Student: The target is the phage-derived Gp49-like protein from Bacteroidota.

Target sequence: MNESSDVRKVIIFGEHFWEFYNAQTPKIKERINWTIKLIKTVERVPTKYLKNITGTTLYEMRMISGTNIYRIFCFFDKGKLVVVLNGFQKKSQKTPKNEIKLAEKLQKQYYDEQN

Starting nanobody sequence: QVQLQESGGGLVQAGGSLRLSCAASGNISNIVLMGWYRQAPGKERELVASITSRGRTNYADSVKGRFTISRDNAKNTVYLQMNSLKPEDTAVYYCAATELERRGRNTYELPETTYWGQGTQVTVSS

Modelled complex:
Amino acid sequence: MNESSDVRKVIIFGEHFWEFYNAQTPKIKERINWTIKLIKTVERVPTKYLKNITGTTLYEMRMISGTNIYRIFCFFDKGKLVVVLNGFQKKSQKTPKNEIKLAEKLQKQYYDEQN
Amino acid sequence: QVQLQESGGGLVQAGGSLRLSCAASGNISNIVLMGWYRQAPGKERELVASITSRGRTNYADSVKGRFTISRDNAKNTVYLQMNSLKPEDTAVYYCAATELERRGRNTYELPETTYWGQGTQVTVSS
């Protein structure tokens, strides 16, 4: 089998992610782009960058810039397609319940629009 | 290609109001977000306000409560209503539009392309 440079496809669903993305500095955008490229090209992505949210089908992309912590929620559709939903900067130790609920709502909306 | 035409800048007294307009034309079907940035002399360009195609808004903290972004989808035009203007709001204001490559009805891919208007001067005097 001839090589493919990508093992997954990454798409963005809805408006929440690019509202977040567009508000970021060029440095943070580059970090996000690099993490997306890692997900596209590396068969086993280290949990440092991509980790399941326990008790859900959601995953979080994980990025740090200095003391700033960023999370982007996504999920796998049919194994090889990654669907990006929303992102935020983690500013406290508070549970990000509203962001998880938003991601779950977006995931449901994605599947509803596919059918 | 997308073209952006700003209007509505000018000179205004502190405490006054201005309304900026930005009309988008050309191949605008993949524009997912429009907004206003500003740049004062010697400073970096900064986001002031943005609005998505479905109407979700975002504001810089320094303008929240004083500025309102809105859009008219039929005219492909966004507006920035600027109230309670202060001398520190003095800057060139740029309209911007963000294009993402469309992959489905509500799905897109990076990287984005950003289109900029020519800028309109807003000067707030005491």
């Amino acid at each position: 089998m001839n090589e493919s440079s990508d093992v997954r496809k990454v798409i963005i669903f809805g408006e929440h992610f690019w509202e977040f993305y567009n508000a970021q500095t060029p440095k943070i955008k580059e970090r996000i782009n690099w993490t997306i490229k890692l997900i596209k090209t590396v068969e086993r992505v280290p949990t440092k960058y991509l980790k399941n949210i326990t008790g859900t089908t959601l995953y979080e992309m994980r990025m740090i810039s200095g003391t700033n912590i960023y999370r982007i929620f996504c999920f796998f559709d049919k194994g090889k397609l990654v669907v990006v939903l929303n992102g935020f900067q983690k500013k406290s130790q508070k549970t990000p319940k509203n962001e998880i609920k938003l991601a779950e709502k977006l995931q449901k909306q994605y599947y509803d629009e596919q059918n | 290609q997308v073209q952006l035409q700003e209007s509505g800048g000018g000179l205004v007294q502190a405490g006054g109001s201005l309304r900026l307009s930005c009309a988008a034309s050309g191949n605008i079907s993949n524009i997912v977000l429009m907004g206003w940035y500003r740049q004062a002399p010697g400073k970096e360009r900064e986001l002031v306000a943005s609005i998505t195609s479905r109407g979700r808004t975002n504001y810089a903290d320094s303008v929240k409560g004083r500025f309102t972004i809105s859009r008219d989808n039929a005219k492909n035009t966004v507006y920035l209503q600027m109230n309670s203007l202060k001398p520190e709001d003095t800057a060139v204001y740029y309209c911007a539009a963000t294009e993402l490559e469309r992959r489905g009805r509500n799905t897109y891919e990076l990287p984005e392309t950003t289109y900029w208007g020519q800028g309109t001067q807003v000067t707030v005097s005491s």

All structures and binding outcomes here are computed predictions, with no experimental measurement behind them.

The first round pairs T52→K in CDR2 with L100→Y in CDR3, numbering the nanobody sequentially. What happens?

Tutor: The binder's T52 hydrogen-bonds to target E15, and L100 rests against target W18. The variant is expected to be a weaker binder, so the starting design remains our reference, the best so far. No reliable pose emerges. Both replacements are bulkier and may crowd the site, but neither can be singled out.

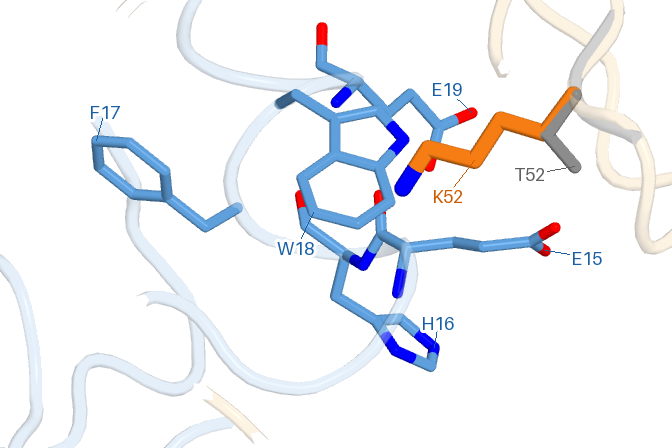
T52→K is laid onto the earlier pose near target E15, W18 and E19, with the old side chain gray, the new one orange and target residues blue. Each close-up shows one of several predicted models, with close polar atoms joined by dashes; the discussion ignores those that don't recur across predictions.

Student: What about S53→T with N106→Y?

Tutor: S53 in CDR2 only grazes target E15. N106 in CDR3 touches target F13 and shares a backbone hydrogen bond with target G14. This pair is also expected to give a weaker binder and is dropped. Its placement is too uncertain for contacts to explain why.

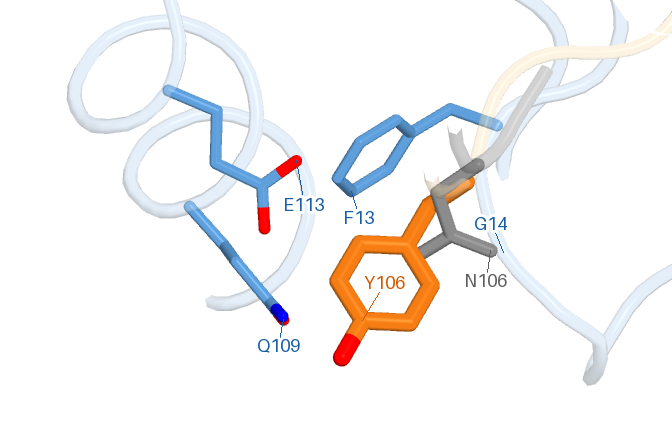
N106→Y is shown with target F13, G14, Q109 and E113.

Student: How do T98→I and E112→I fare in CDR3?

Tutor: T98 hardly reaches target N22, while E112 lies against target Y21 and forms a salt bridge with target K29. The result is expected to be a much stronger binder and becomes the reference. I98 now sits against N22, and I112 keeps the Y21 contact without the salt bridge. A nonpolar side chain may suit that aromatic surface better than a carboxylate, though the two mutations share the credit.

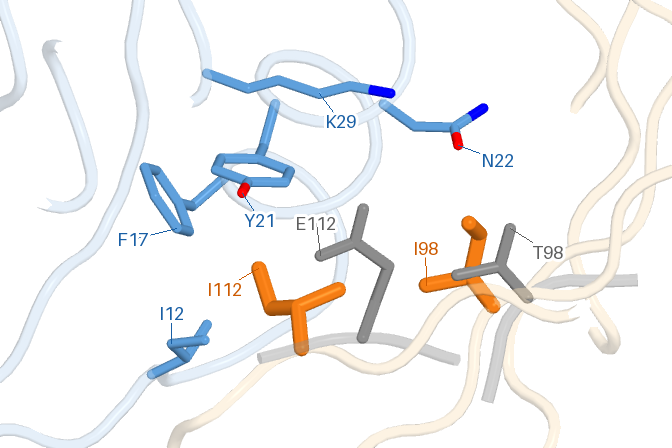
E112→I and T98→I are shown with target I12, F17, Y21, N22 and K29.

Student: And I98→L together with N106→H?

Tutor: I98 contacts target N22, and N106 meets target F13 and G14. We expect a stronger binder, and both mutations carry forward. L98 touches target W18 instead. H106 keeps the earlier contacts and also touches and hydrogen-bonds to target E113. That added polar contact plausibly helps, although its effect is not isolated.

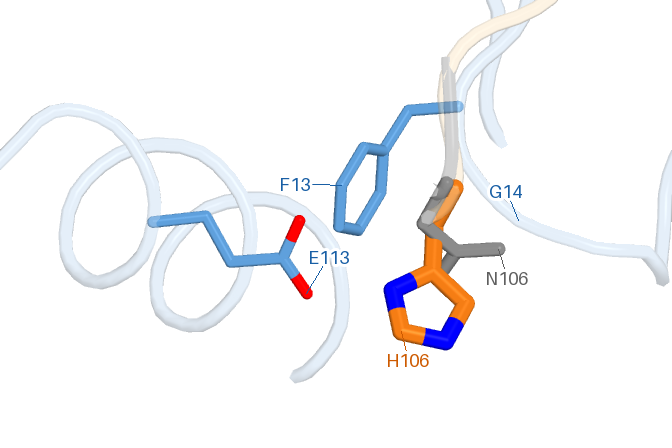
N106→H is shown with target F13, G14 and E113.

Student: What comes of Y108→K and E109→D, also in CDR3?

Tutor: Y108 pairs its backbone with target I12 and lies against both I12 and target W18. E109 forms a salt bridge with target K9. A much weaker binder is expected, and the reference stands. There is no dependable pose, but losing the ring could uncover a nonpolar patch, and the shorter acid might reach K9 less easily.

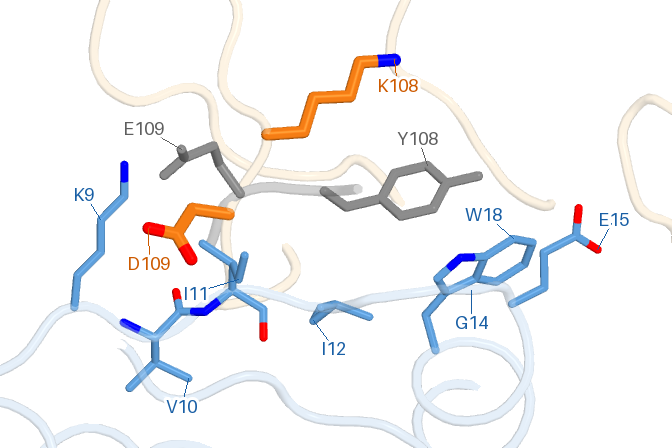
Y108→K and E109→D are laid onto the earlier pose near target K9, I12, E15 and W18.

Student: What does I112→F do alone?

Tutor: I112 touches target I12 and Y21. With phenylalanine the design is expected to be a weaker binder, so isoleucine stays. The ring keeps those neighbors and adds target F17 and W18, so the contacts do not explain the decline. Perhaps its bulk fits only with some strain.

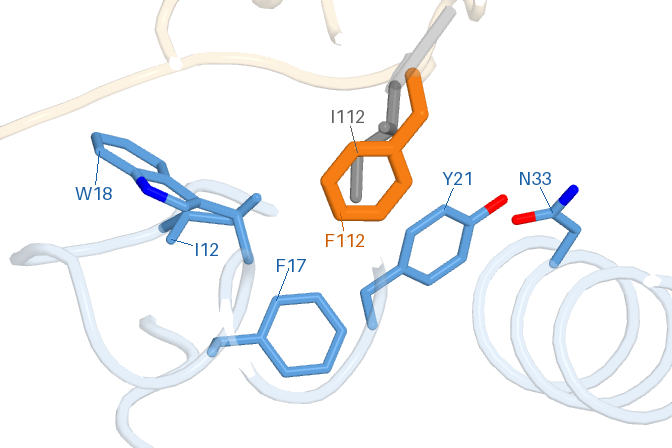
I112→F is shown with target I12, F17, W18 and Y21.

Student: How about L98→N with Y108→T?

Tutor: Both old residues lean on target W18, and Y108 also holds target I12. This variant is expected to be a much weaker binder and is set aside. Its pose is unresolved. Small polar side chains probably cover this hydrophobic surface poorly, but the round cannot separate their effects.

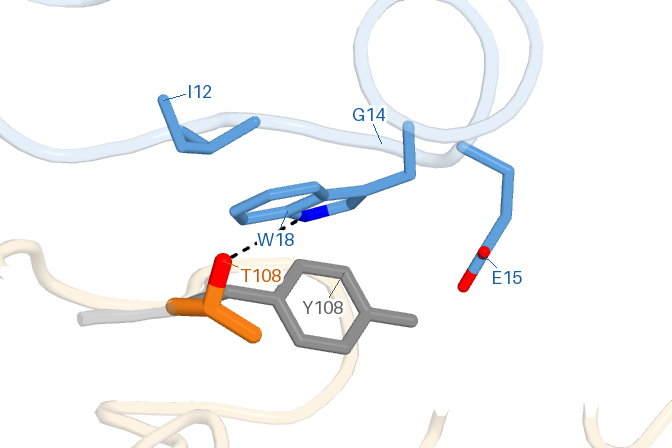
Y108→T is shown with target I12, G14, E15 and W18.

Student: And L98→T by itself?

Tutor: L98 rests on target W18. Restoring the original threonine is expected to make a stronger binder, which becomes the reference. T98 hydrogen-bonds to target N22, suggesting that a small hydroxyl-bearing partner for that amide is worth more here than leucine's contact with the tryptophan.

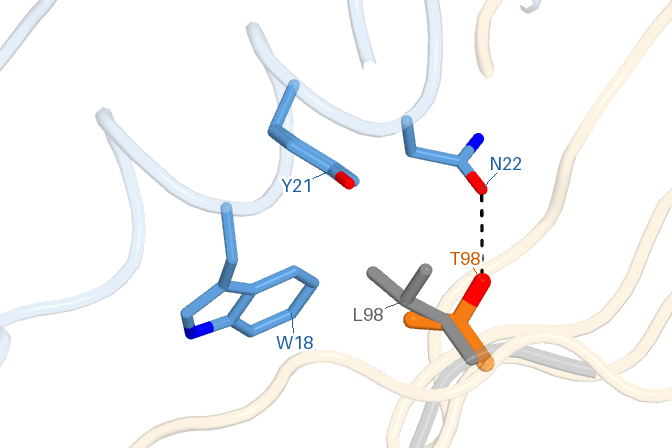
L98→T is shown with target W18, Y21 and N22.

Student: What happens with R56→K in CDR2?

Tutor: R56 forms a salt bridge with target E19. The variant is expected to bind about equally well, so arginine remains. K56 bridges to both target E15 and E19 and lies against the latter. Either positive side chain seems adequate beside these acids.

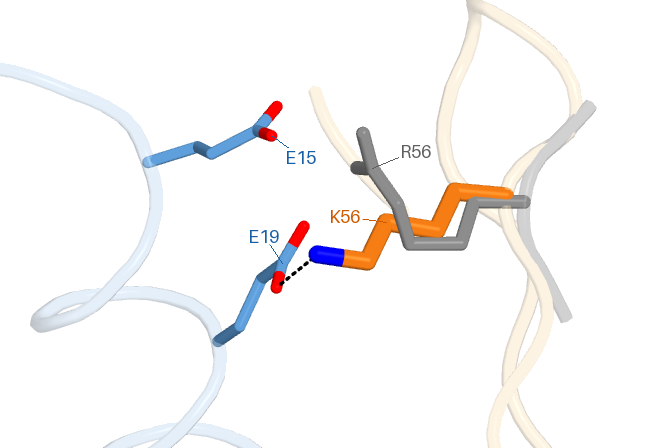
R56→K is shown with target E15 and E19.

Student: What about L33→A in CDR1?

Tutor: L33 contacts target W18 and N22. The alanine version is expected to be a stronger binder and is the new reference. A33 touches only W18. Elsewhere, binder L100 reaches target I12 and binder Y108 gains packing and a hydrogen bond with target E15, although binder Y37 loses its bond to N22. The smaller side chain may let CDR3 settle more snugly.

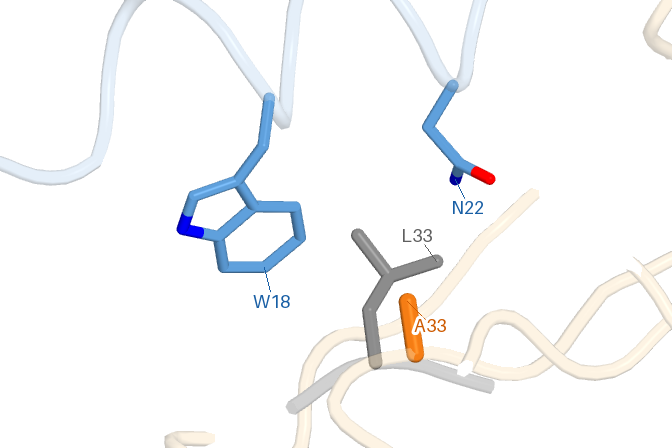
L33→A is shown with target W18 and N22.

Student: How does Y108→R compare?

Tutor: Y108 now touches target I12, E15 and W18, with hydrogen bonds to E15 and the I12 backbone. Arginine is expected to produce a much weaker binder and is not kept. Of those contacts, only the backbone bond survives. A flexible, charged chain apparently cannot replace the ring's broad surface, even with an acid nearby.

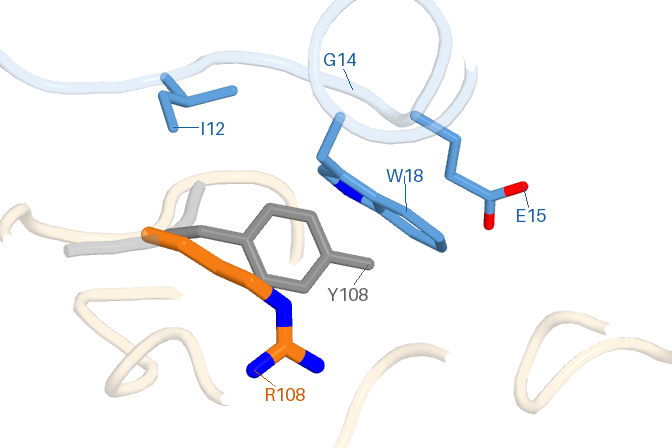
Y108→R is shown with target I12, G14, E15 and W18.

Student: What follows from H106→N with L110→F?

Tutor: H106 engages target F13, G14 and E113, while L110 in CDR3 nestles among target V10, I12 and I36. We expect a weaker binder, leaving the reference unchanged. N106 loses E113, F110 adds target F17, and binder Y108 lets go of target E15. The lost hydrogen bonds, the larger ring or both could be responsible.

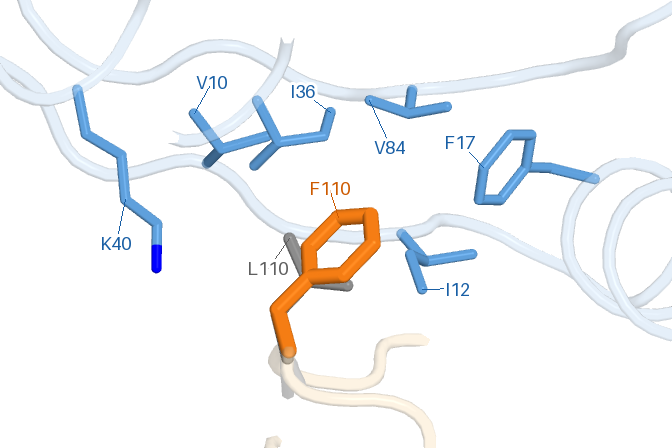
L110→F is shown with target V10, I12, F17 and I36.

Student: And T107→V with Y108→L?

Tutor: T107 in CDR3 lies against target F13, and Y108 spans target I12, E15 and W18. This combination is expected to be a much weaker binder and is discarded. V107 touches target I11 instead of F13. L108 retains I12 and W18 but loses E15, plausibly because it lacks tyrosine's reach and hydroxyl. Either mutation could contribute.

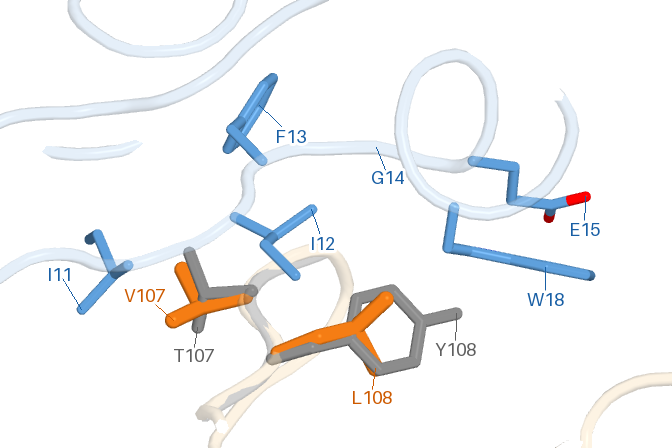
Y108→L and T107→V are shown with target I11, I12, F13, E15 and W18.

Student: What does L100→V change?

Tutor: L100 touches target I12 and W18. A weaker binder is expected with valine, so leucine stays. V100 reaches only W18, which suggests that leucine's extra length is useful for spanning both hydrophobic residues.

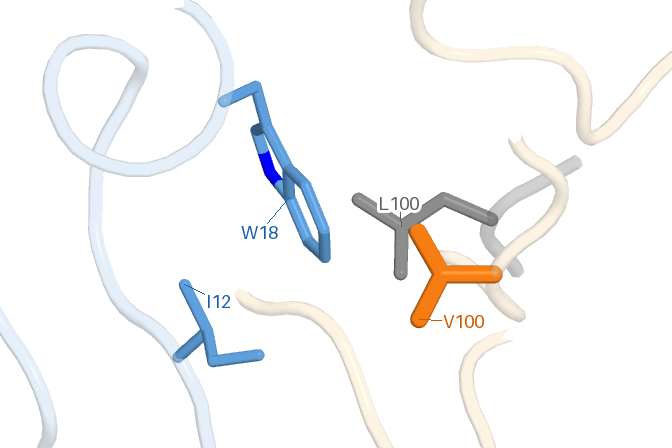
L100→V is shown with target I12 and W18.

Student: How do H106→F and Y108→V fare?

Tutor: Alongside their packing and backbone bonds, H106 hydrogen-bonds to target E113 and Y108 to target E15. The pair is expected to yield a much weaker binder, and neither is retained. F106 still touches target F13 and E113 but cannot hydrogen-bond to the acid, while V108 contacts only target I12. Both backbone bonds persist, so the side chains probably account for the loss.

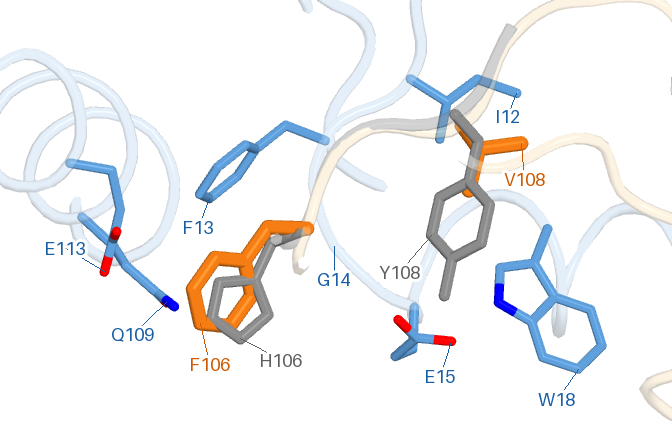
Y108→V and H106→F are shown with target I12, F13, E15, W18 and E113.

Student: What about V32→W with T107→M?

Tutor: V32 in CDR1 sits against target W18, and T107 against target F13. The design is expected to be a much weaker binder than the reference, which stays. W32 adds target E15, and M107 keeps F13. However, binder T52 loses its packing against W18, as does binder Y108 against E15. The large tryptophan may displace its neighbors, though methionine could also play a part.

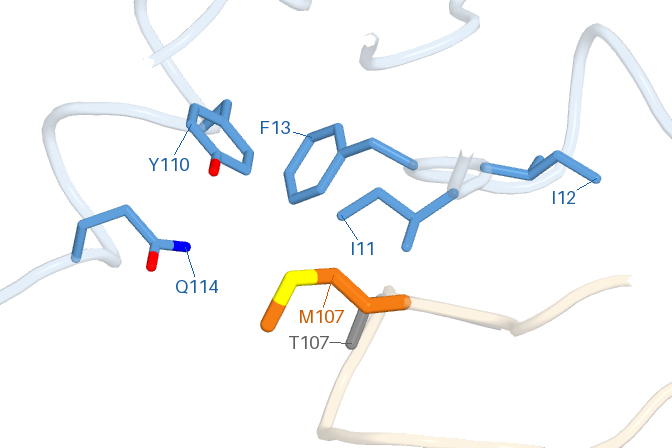
T107→M is shown with target I11, I12, F13, Y110 and Q114.

Student: What happens with Y108→L on its own?

Tutor: The tyrosine again starts against target I12, E15 and W18. Leucine is expected to make a much weaker binder and is not adopted. It keeps the backbone bond to I12 but packs only against W18. This mutation is thus damaging without T107→V, and hydrophobicity alone seems insufficient here.

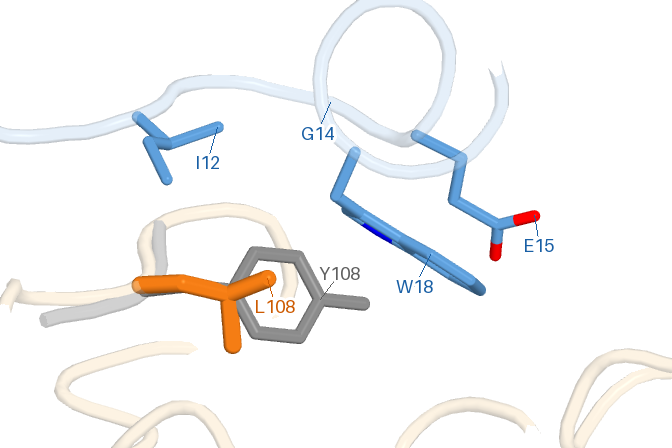
Y108→L is shown with target I12, G14, E15 and W18.

Student: And L100→D with R102→Y?

Tutor: L100 covers target I12 and W18, while R102 in CDR3 just brushes target E15. We expect a much weaker binder, so the reference holds. D100 retains only W18, and Y102 makes no consistent contact. Placing a carboxylate against a hydrophobic patch is probably costly, though removing the arginine may matter too.

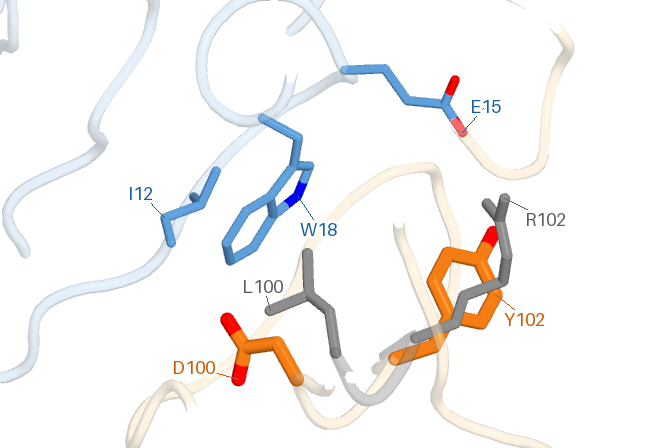
L100→D and R102→Y are shown with target I12, E15 and W18.

Student: Which design comes out best overall?

Tutor: It is the reference carrying L33→A, N106→H and E112→I, with position 98 back at its original threonine. It is expected to be a much stronger binder than the start, and its interface is predicted with confidence.

Final sequence: QVQLQESGGGLVQAGGSLRLSCAASGNISNIVAMGWYRQAPGKERELVASITSRGRTNYADSVKGRFTISRDNAKNTVYLQMNSLKPEDTAVYYCAATELERRGRHTYELPITTYWGQGTQVTVSS

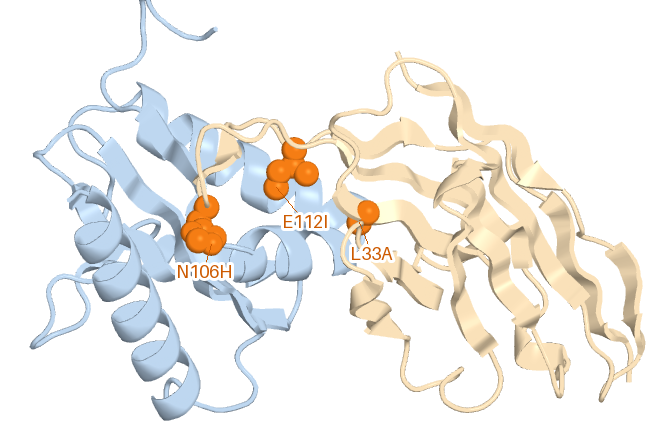
The whole final complex shows the target in pale blue and the binder in pale orange, with side chains that differ from the start as orange spheres.

Student: What does this target want from a binder?

Tutor: The predictions favor a CDR3 that pairs its backbone with target I12 and G14 and covers the hydrophobic surface around target I12, W18 and Y21. The clearest preference is for tyrosine at binder position 108, offering a ring for packing and a hydroxyl for target E15. Every variant replacing it is expected to be a much weaker binder.

Around it, they favor medium-sized aliphatic side chains at binder L100, L110 and I112, and a small alanine at 33. The favored design also matches polar groups: binder T98 with target N22, binder H106 with target E113, binder E109 with target K9, and arginine or lysine at binder 56 with target E19. The evidence for positions 106, 109 and 110 is less direct, since they change only in paired mutations.

The predictions argue against shortening binder L100 or putting phenylalanine at 112, and, more tentatively, against an acid at 100 or extra bulk at 32. They favor side chains that fit alongside their neighbors, even when a larger one would touch more of the target.